# Tuning a minibinder against a Paenibacillus peptidoglycan binding-like protein

The target is a peptidoglycan binding-like domain-containing protein from Paenibacillus, possibly a single domain of it: MGSLLFSGIASAAQAGFSWWPTLREGSTGGYVSGLQANLWAFGQQPYTAIDGSFGSGTKTGVMNFQRYAGVTADGVAGSSTWNRFDYYSFYSTDKHWYLDSPQSSTYWTFYDANGTRVSYEVLYKSNNARVKFGYVN

The starting design is an 86-residue minibinder: MIRLEIVEDADGELYARPADPDFPGQGGLYLRISDGRVVFNPRGVRPVRLSELTPEIREQLRRALREAFPEGTRRRREADAILAAA

A model of the two together, with the target as the first chain:
């Protein structure tokens, strides 16, 4: 359970990345694809590495991001790593969470209004062209 | 600590980007001050200093930033500090 606000009357709900599961070598699935999209957005691995399989390349990318962001570089995307991704992120009144990565691309995540699936979009900052769309769950 | 990059387009609309000086590649994602919506690459903008904003616009900026950064987060504390110093 992350930082998601549970309220019928809350005007703004934010989850960011703090509710994302701990991911490590051997992890698979949509959360891994989302992590890999974040790593690509920060220039820590290539676009072609967004494949949903946390292998040694993804571990290296996580360690690179951790060193870049000033947290322990253990290659495990746990709470400290997700909180650092949150630091580069903000919530919009359009009800989307935006990661404003500093390097070559934009990554962002948004809520499914029905709460059944969480999707993400990756866009180039230079022209807003969509590079990737996917689901984390 | 973030800084606020504030710009104004030809129509007078104002946008703010919370920029991190340690990550000089950031850009393109702005919060429209009037309503807190994200705008990608607003066109024809000129820089505006925080001191140039009217009290009404500074209040709109405060609301937009507080919506953008949840209570208790580092960026929320930094945004509050920037606005308090102005």
């Amino acid at each position: 359970m992350g930082s998601l606000l549970f309220s019928g009357i809350a005007s703004a709900a934010q989850a960011g990345f703090s509710w994302w599961p701990t991911l490590r070598e051997g992890s698979t699935g949509g959360y891994v694809s989302g992590l890999q999209a974040n790593l690509w957005a920060f220039g820590q691995q290539p676009y072609t590495a967004i494949d949903g399989s946390f292998g040694s390349g993804t571990k290296t990318g996580v360690m690179n991001f951790q060193r870049y962001a000033g947290v322990t570089a253990d290659g495990v995307a746990g709470s400290s790593t997700w909180n650092r991704f949150d630091y580069y992120s903000f919530y919009s009144t359009d009800k989307h969470w935006y990661l404003d990565s500093p390097q070559s691309s934009t990554y962002w995540t948004f809520y499914d209004a029905n709460g059944t699936r969480v999707s993400y979009e990756v866009l180039y900052k230079s022209n807003n062209a969509r590079v990737k769309f996917g689901y984390v769950n | 600590m973030i800084r606020l990059e504030i710009v104004e387009d030809a129509d007078g609309e104002l946008y703010a980007r919370p920029a991190d000086p340690d990550f000089p590649g950031q850009g393109g994602l702005y919060l429209r001050i009037s309503d807190g919506r994200v705008v990608f690459n607003p066109r024809g903008v000129r820089p505006v200093r925080l001191s140039e904003l009217t009290p009404e616009i500074r209040e709109q900026l405060r609301r937009a930033l507080r919506e953008a950064f949840p209570e208790g987060t580092r960026r929320r504390r930094e945004a509050d500090a920037i606005l308090a110093a102005a």

The site centers on target strand residues F90 to T93 and Y98, flanked by helical Y87 and Y88 and a loop bearing D100 and P102. Binder strand 4 and the end of helix 1 make backbone hydrogen bonds to the target's Y91 to T93 stretch, while binder P18, L31, V38 and F69 gather around target F90. Binder R17 forms a salt bridge with target D100.

All structures are computed, and every binding outcome is a prediction from a modeled interface rather than a measurement. Each candidate is compared with its parent, the best design up to that point.

## Strand 4 and the end of helix 1

Candidate 1 carries V38Y, which is predicted to reduce binding. In the parent, binder V38 rests against target F90, S92 and Y98, and its backbone hydrogen-bonds to S92. With tyrosine there, the binder cannot be placed reliably. A large ring probably overfills the space between the strands.

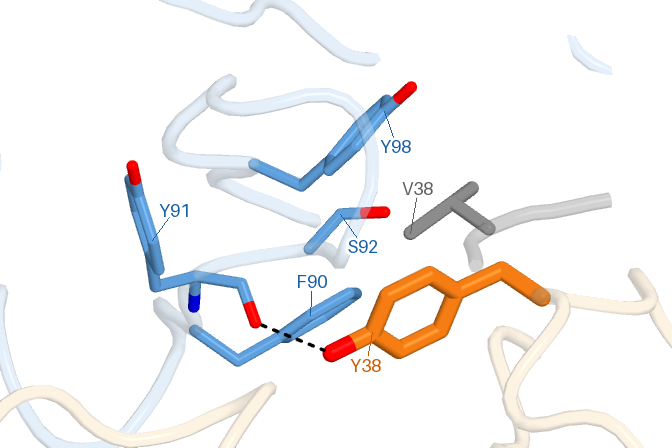
V38Y near target F90, Y91, S92 and Y98, with the old side chain gray, the new one orange and target residues blue. Throughout, dashed lines are the polar contacts of just the one model drawn; the text counts only contacts that most of the models share.

Candidate 2 combines F23Q/R37L/F40Y/A68L and lowers predicted affinity. Binder F23 lies against target Y68, Y88 and P102, binder R37 against target D94, and binder F40 against target Y98. Binder A68 pairs its backbone with that of target Y91. The variant has no dependable binding geometry, and with so many contacts altered, no single mutation can be blamed.

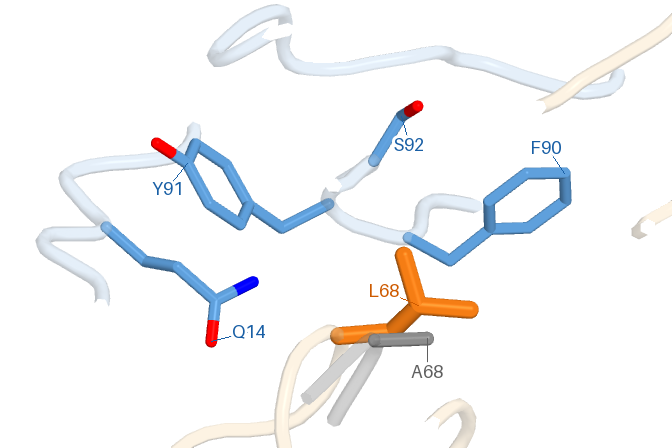
A68L, overlaid on the earlier design's pose, near target Q14, F90, Y91 and S92.

With E71R, candidate 3, binding should strengthen. Neither glutamate nor arginine at this binder loop position holds a steady target contact, although binder D20 gains a hydrogen bond to target Y87. The charge reversal may act indirectly, but the local contacts do not explain the gain. This candidate becomes the parent.

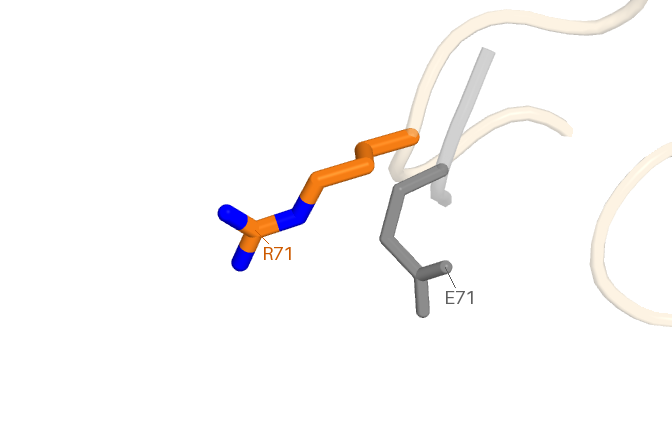
E71R, with no target residue close enough to be drawn.

In candidate 4, A68L sharply lowers predicted binding. The parent's alanine, at the end of binder helix 1, makes a backbone hydrogen bond with target Y91, and the leucine variant yields no trustworthy complex. Such a bond requires the chains to approach closely, which a larger side chain may prevent in this parent.

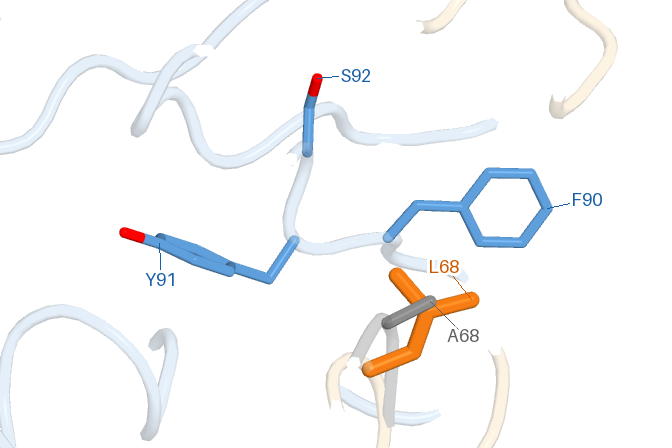
A68L, overlaid on the earlier design's pose, beside target F90, Y91 and S92.

## The strands facing target Y98

Candidate 5, I2V/L29I, is predicted to reduce binding. Binder I2 only grazes target Y87, whereas L29 in binder strand 3 lies against target Y98 and D100. The variant's placement is uncertain. Both mutations preserve hydrophobic character, so shape is a plausible cause, though their effects cannot be separated.

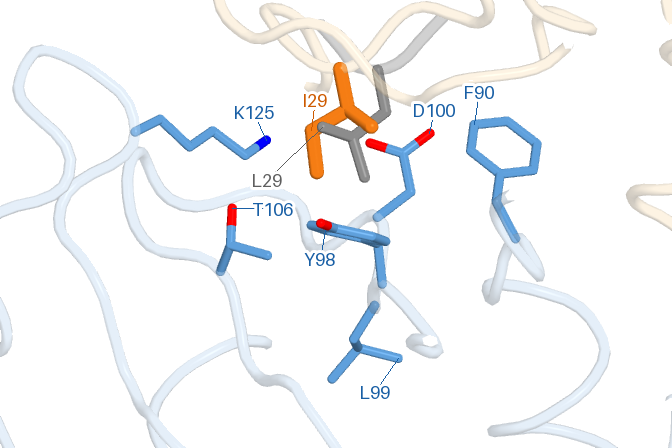
L29I among target F90, Y98, D100 and K125.

Candidate 6, F40I/R75H, is essentially neutral for predicted affinity. Binder F40 contacts target K125 in this parent, while isoleucine just brushes target T106. In binder helix 2, H75 retains the arginine's packing against target Y87 and its hydrogen bond to that residue's backbone, suggesting that these contacts do not require arginine. The parent is retained.

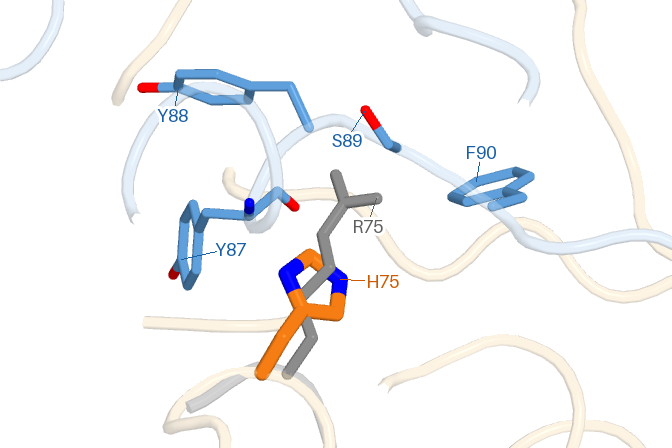
R75H beside target Y87, Y88, S89 and F90.

With L29V alone, candidate 7, binding should weaken. Valine is shorter than leucine and branches nearer the backbone, so it may be unable to reach target Y98 and D100 from the parent's position. This remains an inference, since the modeled complex is unreliable.

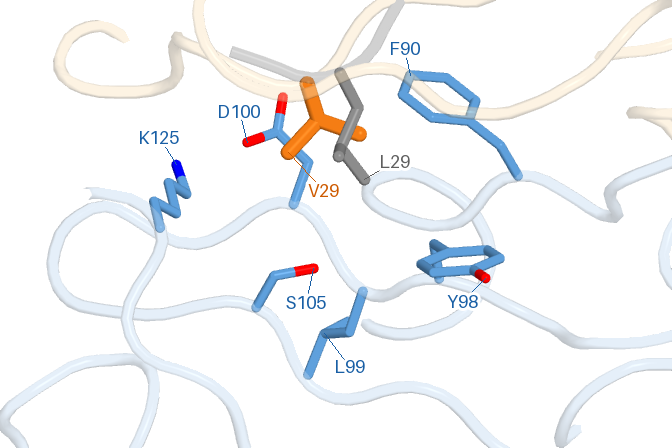
L29V near target F90, Y98, D100 and K125.

In candidate 9's predecessor, candidate 8, A68I greatly lowers predicted binding. No credible arrangement emerges to preserve the backbone bond between binder residue 68 and target Y91. As with leucine, extra bulk seems hard to accommodate in this parent.

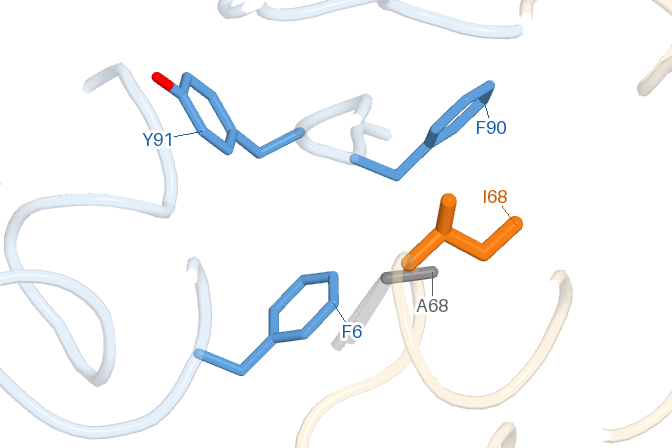
A68I near target F6, F90 and Y91.

Candidate 9, L29V/V38A, is predicted to improve binding. The binder shifts, and V29 now meets target F90 and Y98 in place of Y98 and D100. Binder A38 gives up the valine's packing on target F90 and S92 but keeps the Y98 contact and the backbone bond to S92. Binder G36 gains a backbone bond to target S92, and binder D20 comes to rest on target Y88.

There are costs: binder D20 loses its bond to target Y87, G27 its bond to target D100, and F40 its contact with target K125, which now lies near the like charge of binder R17. Since L29V alone is unfavorable on the same parent, V38A makes the difference, perhaps by making room for the strands to settle differently. V38A is not tested alone, and the pair is carried forward.

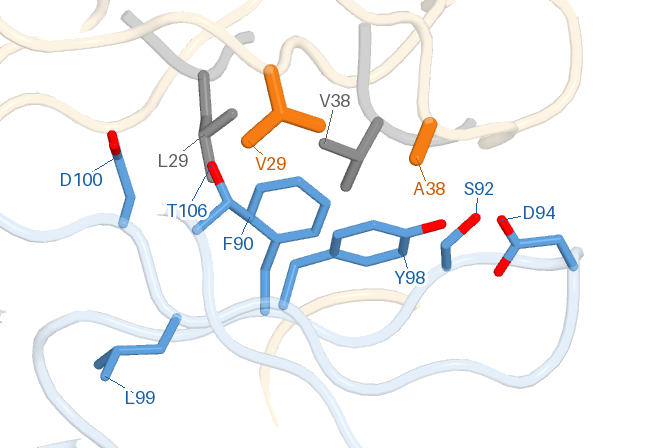
L29V and V38A against target F90, S92, Y98 and D100.

## Helix 1 and the flanking loops

Candidate 10 applies A68L to the new parent and greatly reduces predicted affinity. The alanine still pairs with the backbone of target Y91, while the leucine variant has no well-defined placement. Repacking the strands is evidently not enough to admit leucine.

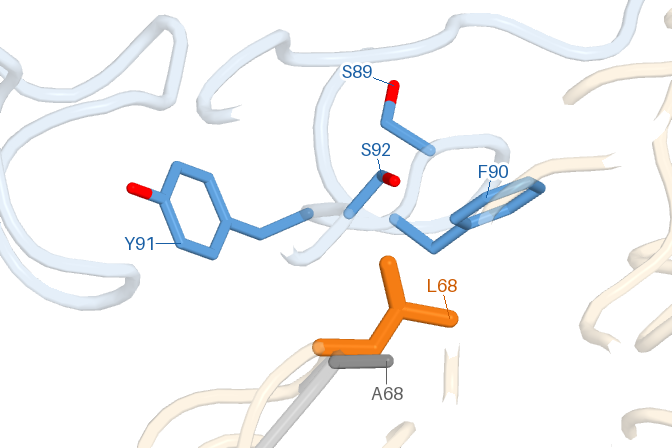
A68L, overlaid on the earlier design's pose, near target S89 to S92.

With P18L/F23D/F40R/R75V, candidate 11, binding should weaken markedly. In the parent, binder P18 grazes target F90 and binder R75 hydrogen-bonds to the backbone of target Y87. Binder F23 covers target Y68 and P102, and binder F40 nestles among target Y98, T106, W108 and N128. The variant cannot be positioned with confidence. Replacing two packed rings with charged groups is a likely penalty, although no mutation is isolated.

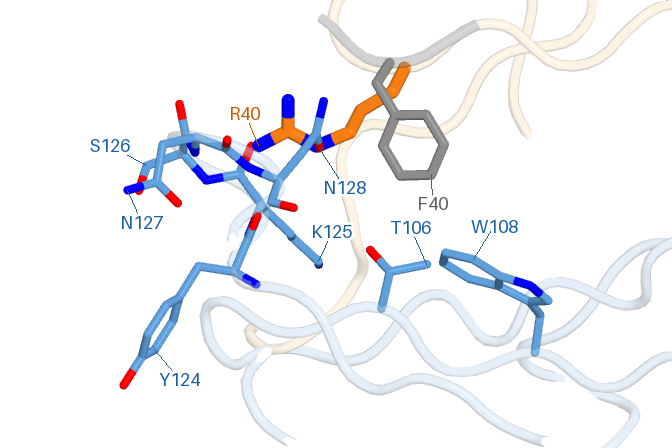
F40R, overlaid on the earlier design's pose, near target T106, W108, K125 and N128.

In candidate 12, D22R/A68L lowers predicted binding. Binder D22 has no steady partner, whereas R22 lies against target Y68 and hydrogen-bonds to its backbone. Binder L68, however, loses the backbone bond to target Y91 and only skims Y91 and T93. Binder F40 also leaves target W108, and binder P70 leaves target W97. The new loop contact apparently cannot offset these losses.

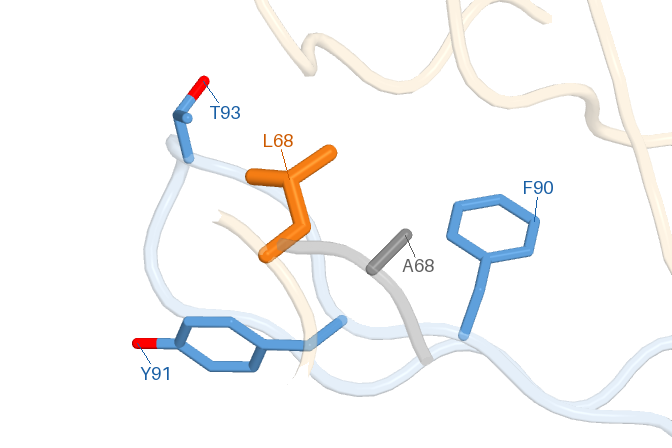
A68L near target F90, Y91 and T93.

Candidate 13, Q26T/A68I/F69I, is predicted to reduce binding severely, and its bound geometry is unresolved. Binder Q26 makes only glancing contact with target P102, Q103 and K125. The other mutations lie at the center, adding bulk beside the backbone bond to target Y91 and removing a ring that rests on target F90. Either could contribute, and A68I is already unfavorable on an earlier parent.

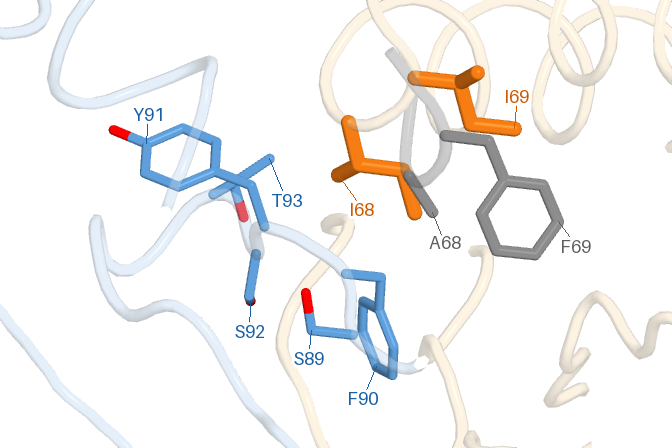
A68I and F69I beside target S89 to T93.

Candidate 14, F23N/F40R/N41D/A68R, also causes a large drop in predicted affinity, with no reliable complex. It removes the packed rings at binder positions 23 and 40 and places a long, charged side chain beside target Y91. Binder N41 hydrogen-bonds to the backbone of target K125, and aspartate lacks its side-chain donor. Any of these changes could be responsible.

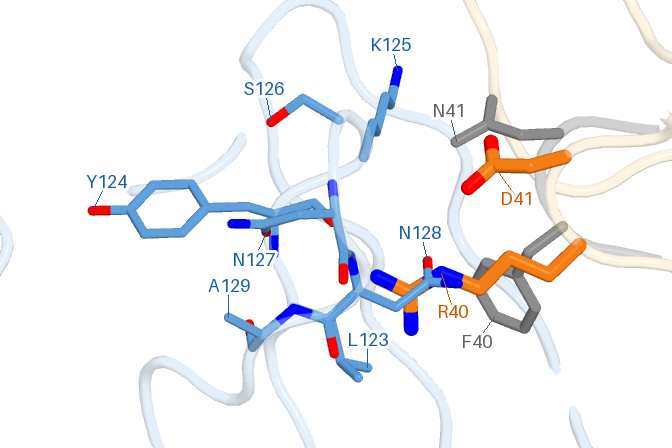
F40R and N41D, overlaid on the earlier design's pose, along target L123 to A129.

With N41H, candidate 15, binding should weaken. The histidine lies against target K125 but does not reproduce the asparagine's hydrogen bond to its backbone. This single mutation suggests that a well-placed polar bond is worth more here than added packing.

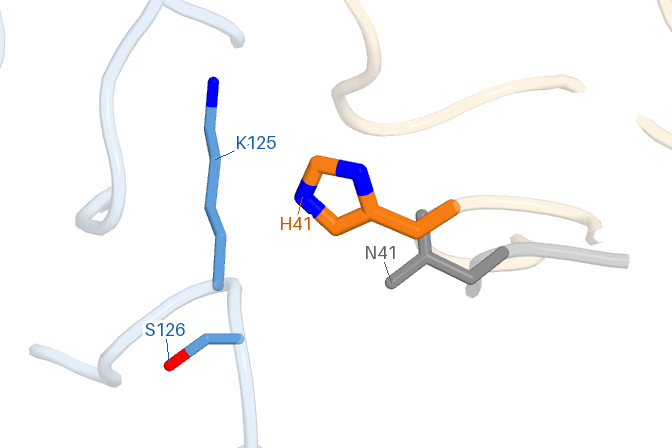
N41H beside target K125 and S126.

In candidate 16, D22R/F23H/A68L/R74Y raises predicted binding. The binder shifts again, and L68 now keeps the backbone bond to target Y91 while packing against Y91, F6 and I9, a hydrophobic patch suited to leucine. Binder R22 again engages target Y68, and binder H23 keeps the phenylalanine's contacts with target Y68 and P102 while adding Q103. Binder Y74 only grazes target Y87, but replacing the arginine removes a positive charge close to target R84. Elsewhere, binder I2, D20 and E67 gain contacts with target Y88, P102 and F6, respectively.

This candidate differs from candidate 12 only by F23H/R74Y. One or both of these presumably permit an orientation in which leucine fits. All four mutations pass into the new parent.

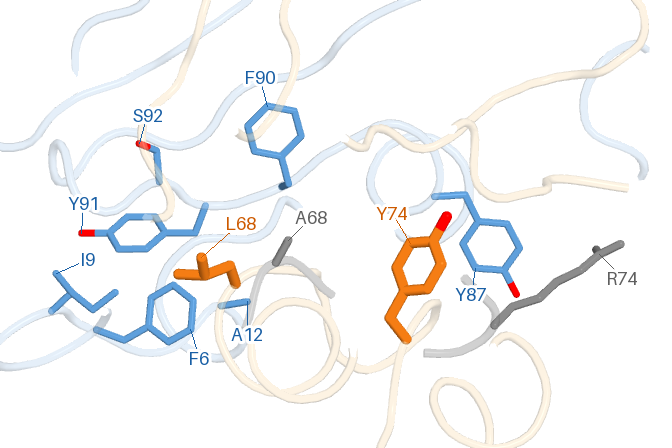
A68L and R74Y with target F6, I9, Y87, F90 and Y91.

## Around helix 2

Candidate 17, F40M/T73G/R75L, is predicted to improve binding. Binder F40 contacts target Y98, L123 and N128 in the parent, while the more flexible methionine lies against target Y107 and N128. Binder T73 rests on target Y87, and its glycine replacement lightly touches target N83, D86 and Y87. Binder position 75 has no steady contact before or after.

The gains appear at other residues: binder G72 makes a backbone hydrogen bond to target N83, binder R77 bonds to target Y87, and binder P18 packs against target F90. Glycine may let the loop before helix 2 settle against the target helix, but no mutation can be credited separately. All three are kept.

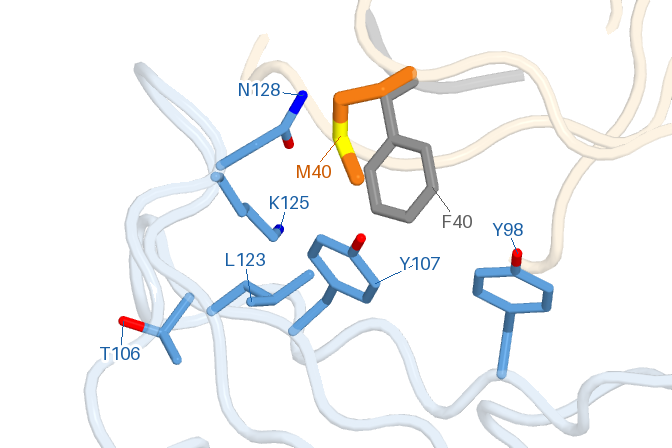
F40M among target Y98, Y107, L123 and N128.

Candidate 18, I2S/D35H/R71D/G72A, strongly reduces predicted affinity and leaves the binder's placement in doubt. Every mutated position has a role in the parent. Binder I2 lies against target Y87 and Y88, and binder R71 now hydrogen-bonds to target Q14. The backbones of binder D35 and G72 bond to target T93 and N83, respectively. Lost hydrophobic packing, a reversed charge or a more constrained loop could each contribute.

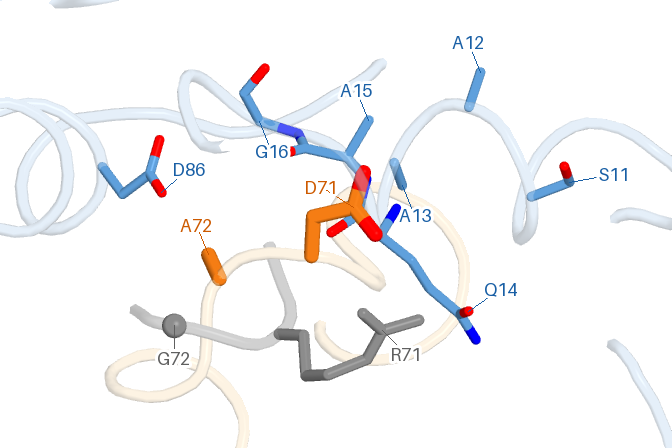
R71D and G72A, overlaid on the earlier design's pose, near target A13, Q14, G16 and D86.

## The assembled interface

The best design overall is candidate 17: MIRLEIVEDADGELYARPADPRHPGQGGVYLRISDGRAVMNPRGVRPVRLSELTPEIREQLRRALRELFPRGGYLRREADAILAAA

It carries D22R/F23H/L29V/V38A/F40M/A68L/E71R/T73G/R74Y/R75L. Its interface is modeled with confidence, and it is predicted to bind far better than the starting design.

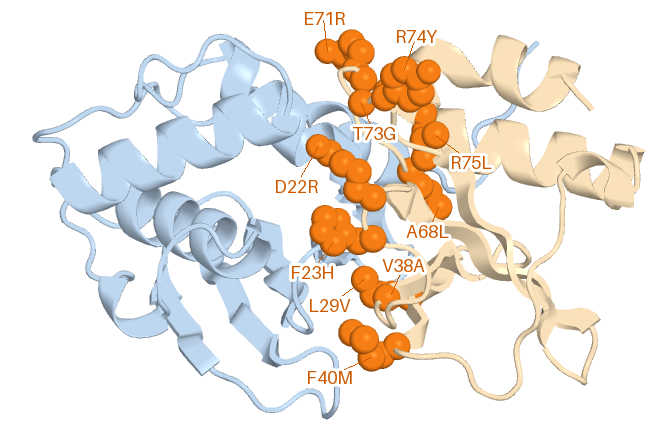
The final complex, with the target pale blue, the binder pale orange and side chains that differ from the start shown as orange spheres.

## What this target wants from a binder

The predictions favor a core of backbone hydrogen bonds, from binder residues 35 to 38 to target S92 and T93, and from binder residue 68 to target Y91. Around it, binder P18, V29, L31 and F69 supply nonpolar cover for target F90. Small side chains at binder positions 29 and 38 work as a pair over target Y98, whereas tyrosine at 38, or shortening 29 alone, is disfavored.

Binder position 68 depends on its surroundings. Alanine is the safer choice in the earlier orientations, and leucine reaches target F6 and I9 to advantage only in the company of D22R/F23H/R74Y. Isoleucine and arginine appear only in poorer candidates.

At the edges, the predictions favor a ring at binder position 23 against target Y68 and P102, a nonpolar residue at 40, and asparagine at 41 for the backbone of target K125. Charged replacements at 23 and 40 are best avoided, though they are tested only in combinations. The best design also keeps binder R17 paired with target D100, uses R22 and R71 to bond with target Y68 and Q14, and lays a glycine-rich loop beside target N83. Throughout, a side chain is favored when it adds contact while leaving the central backbone bonds intact.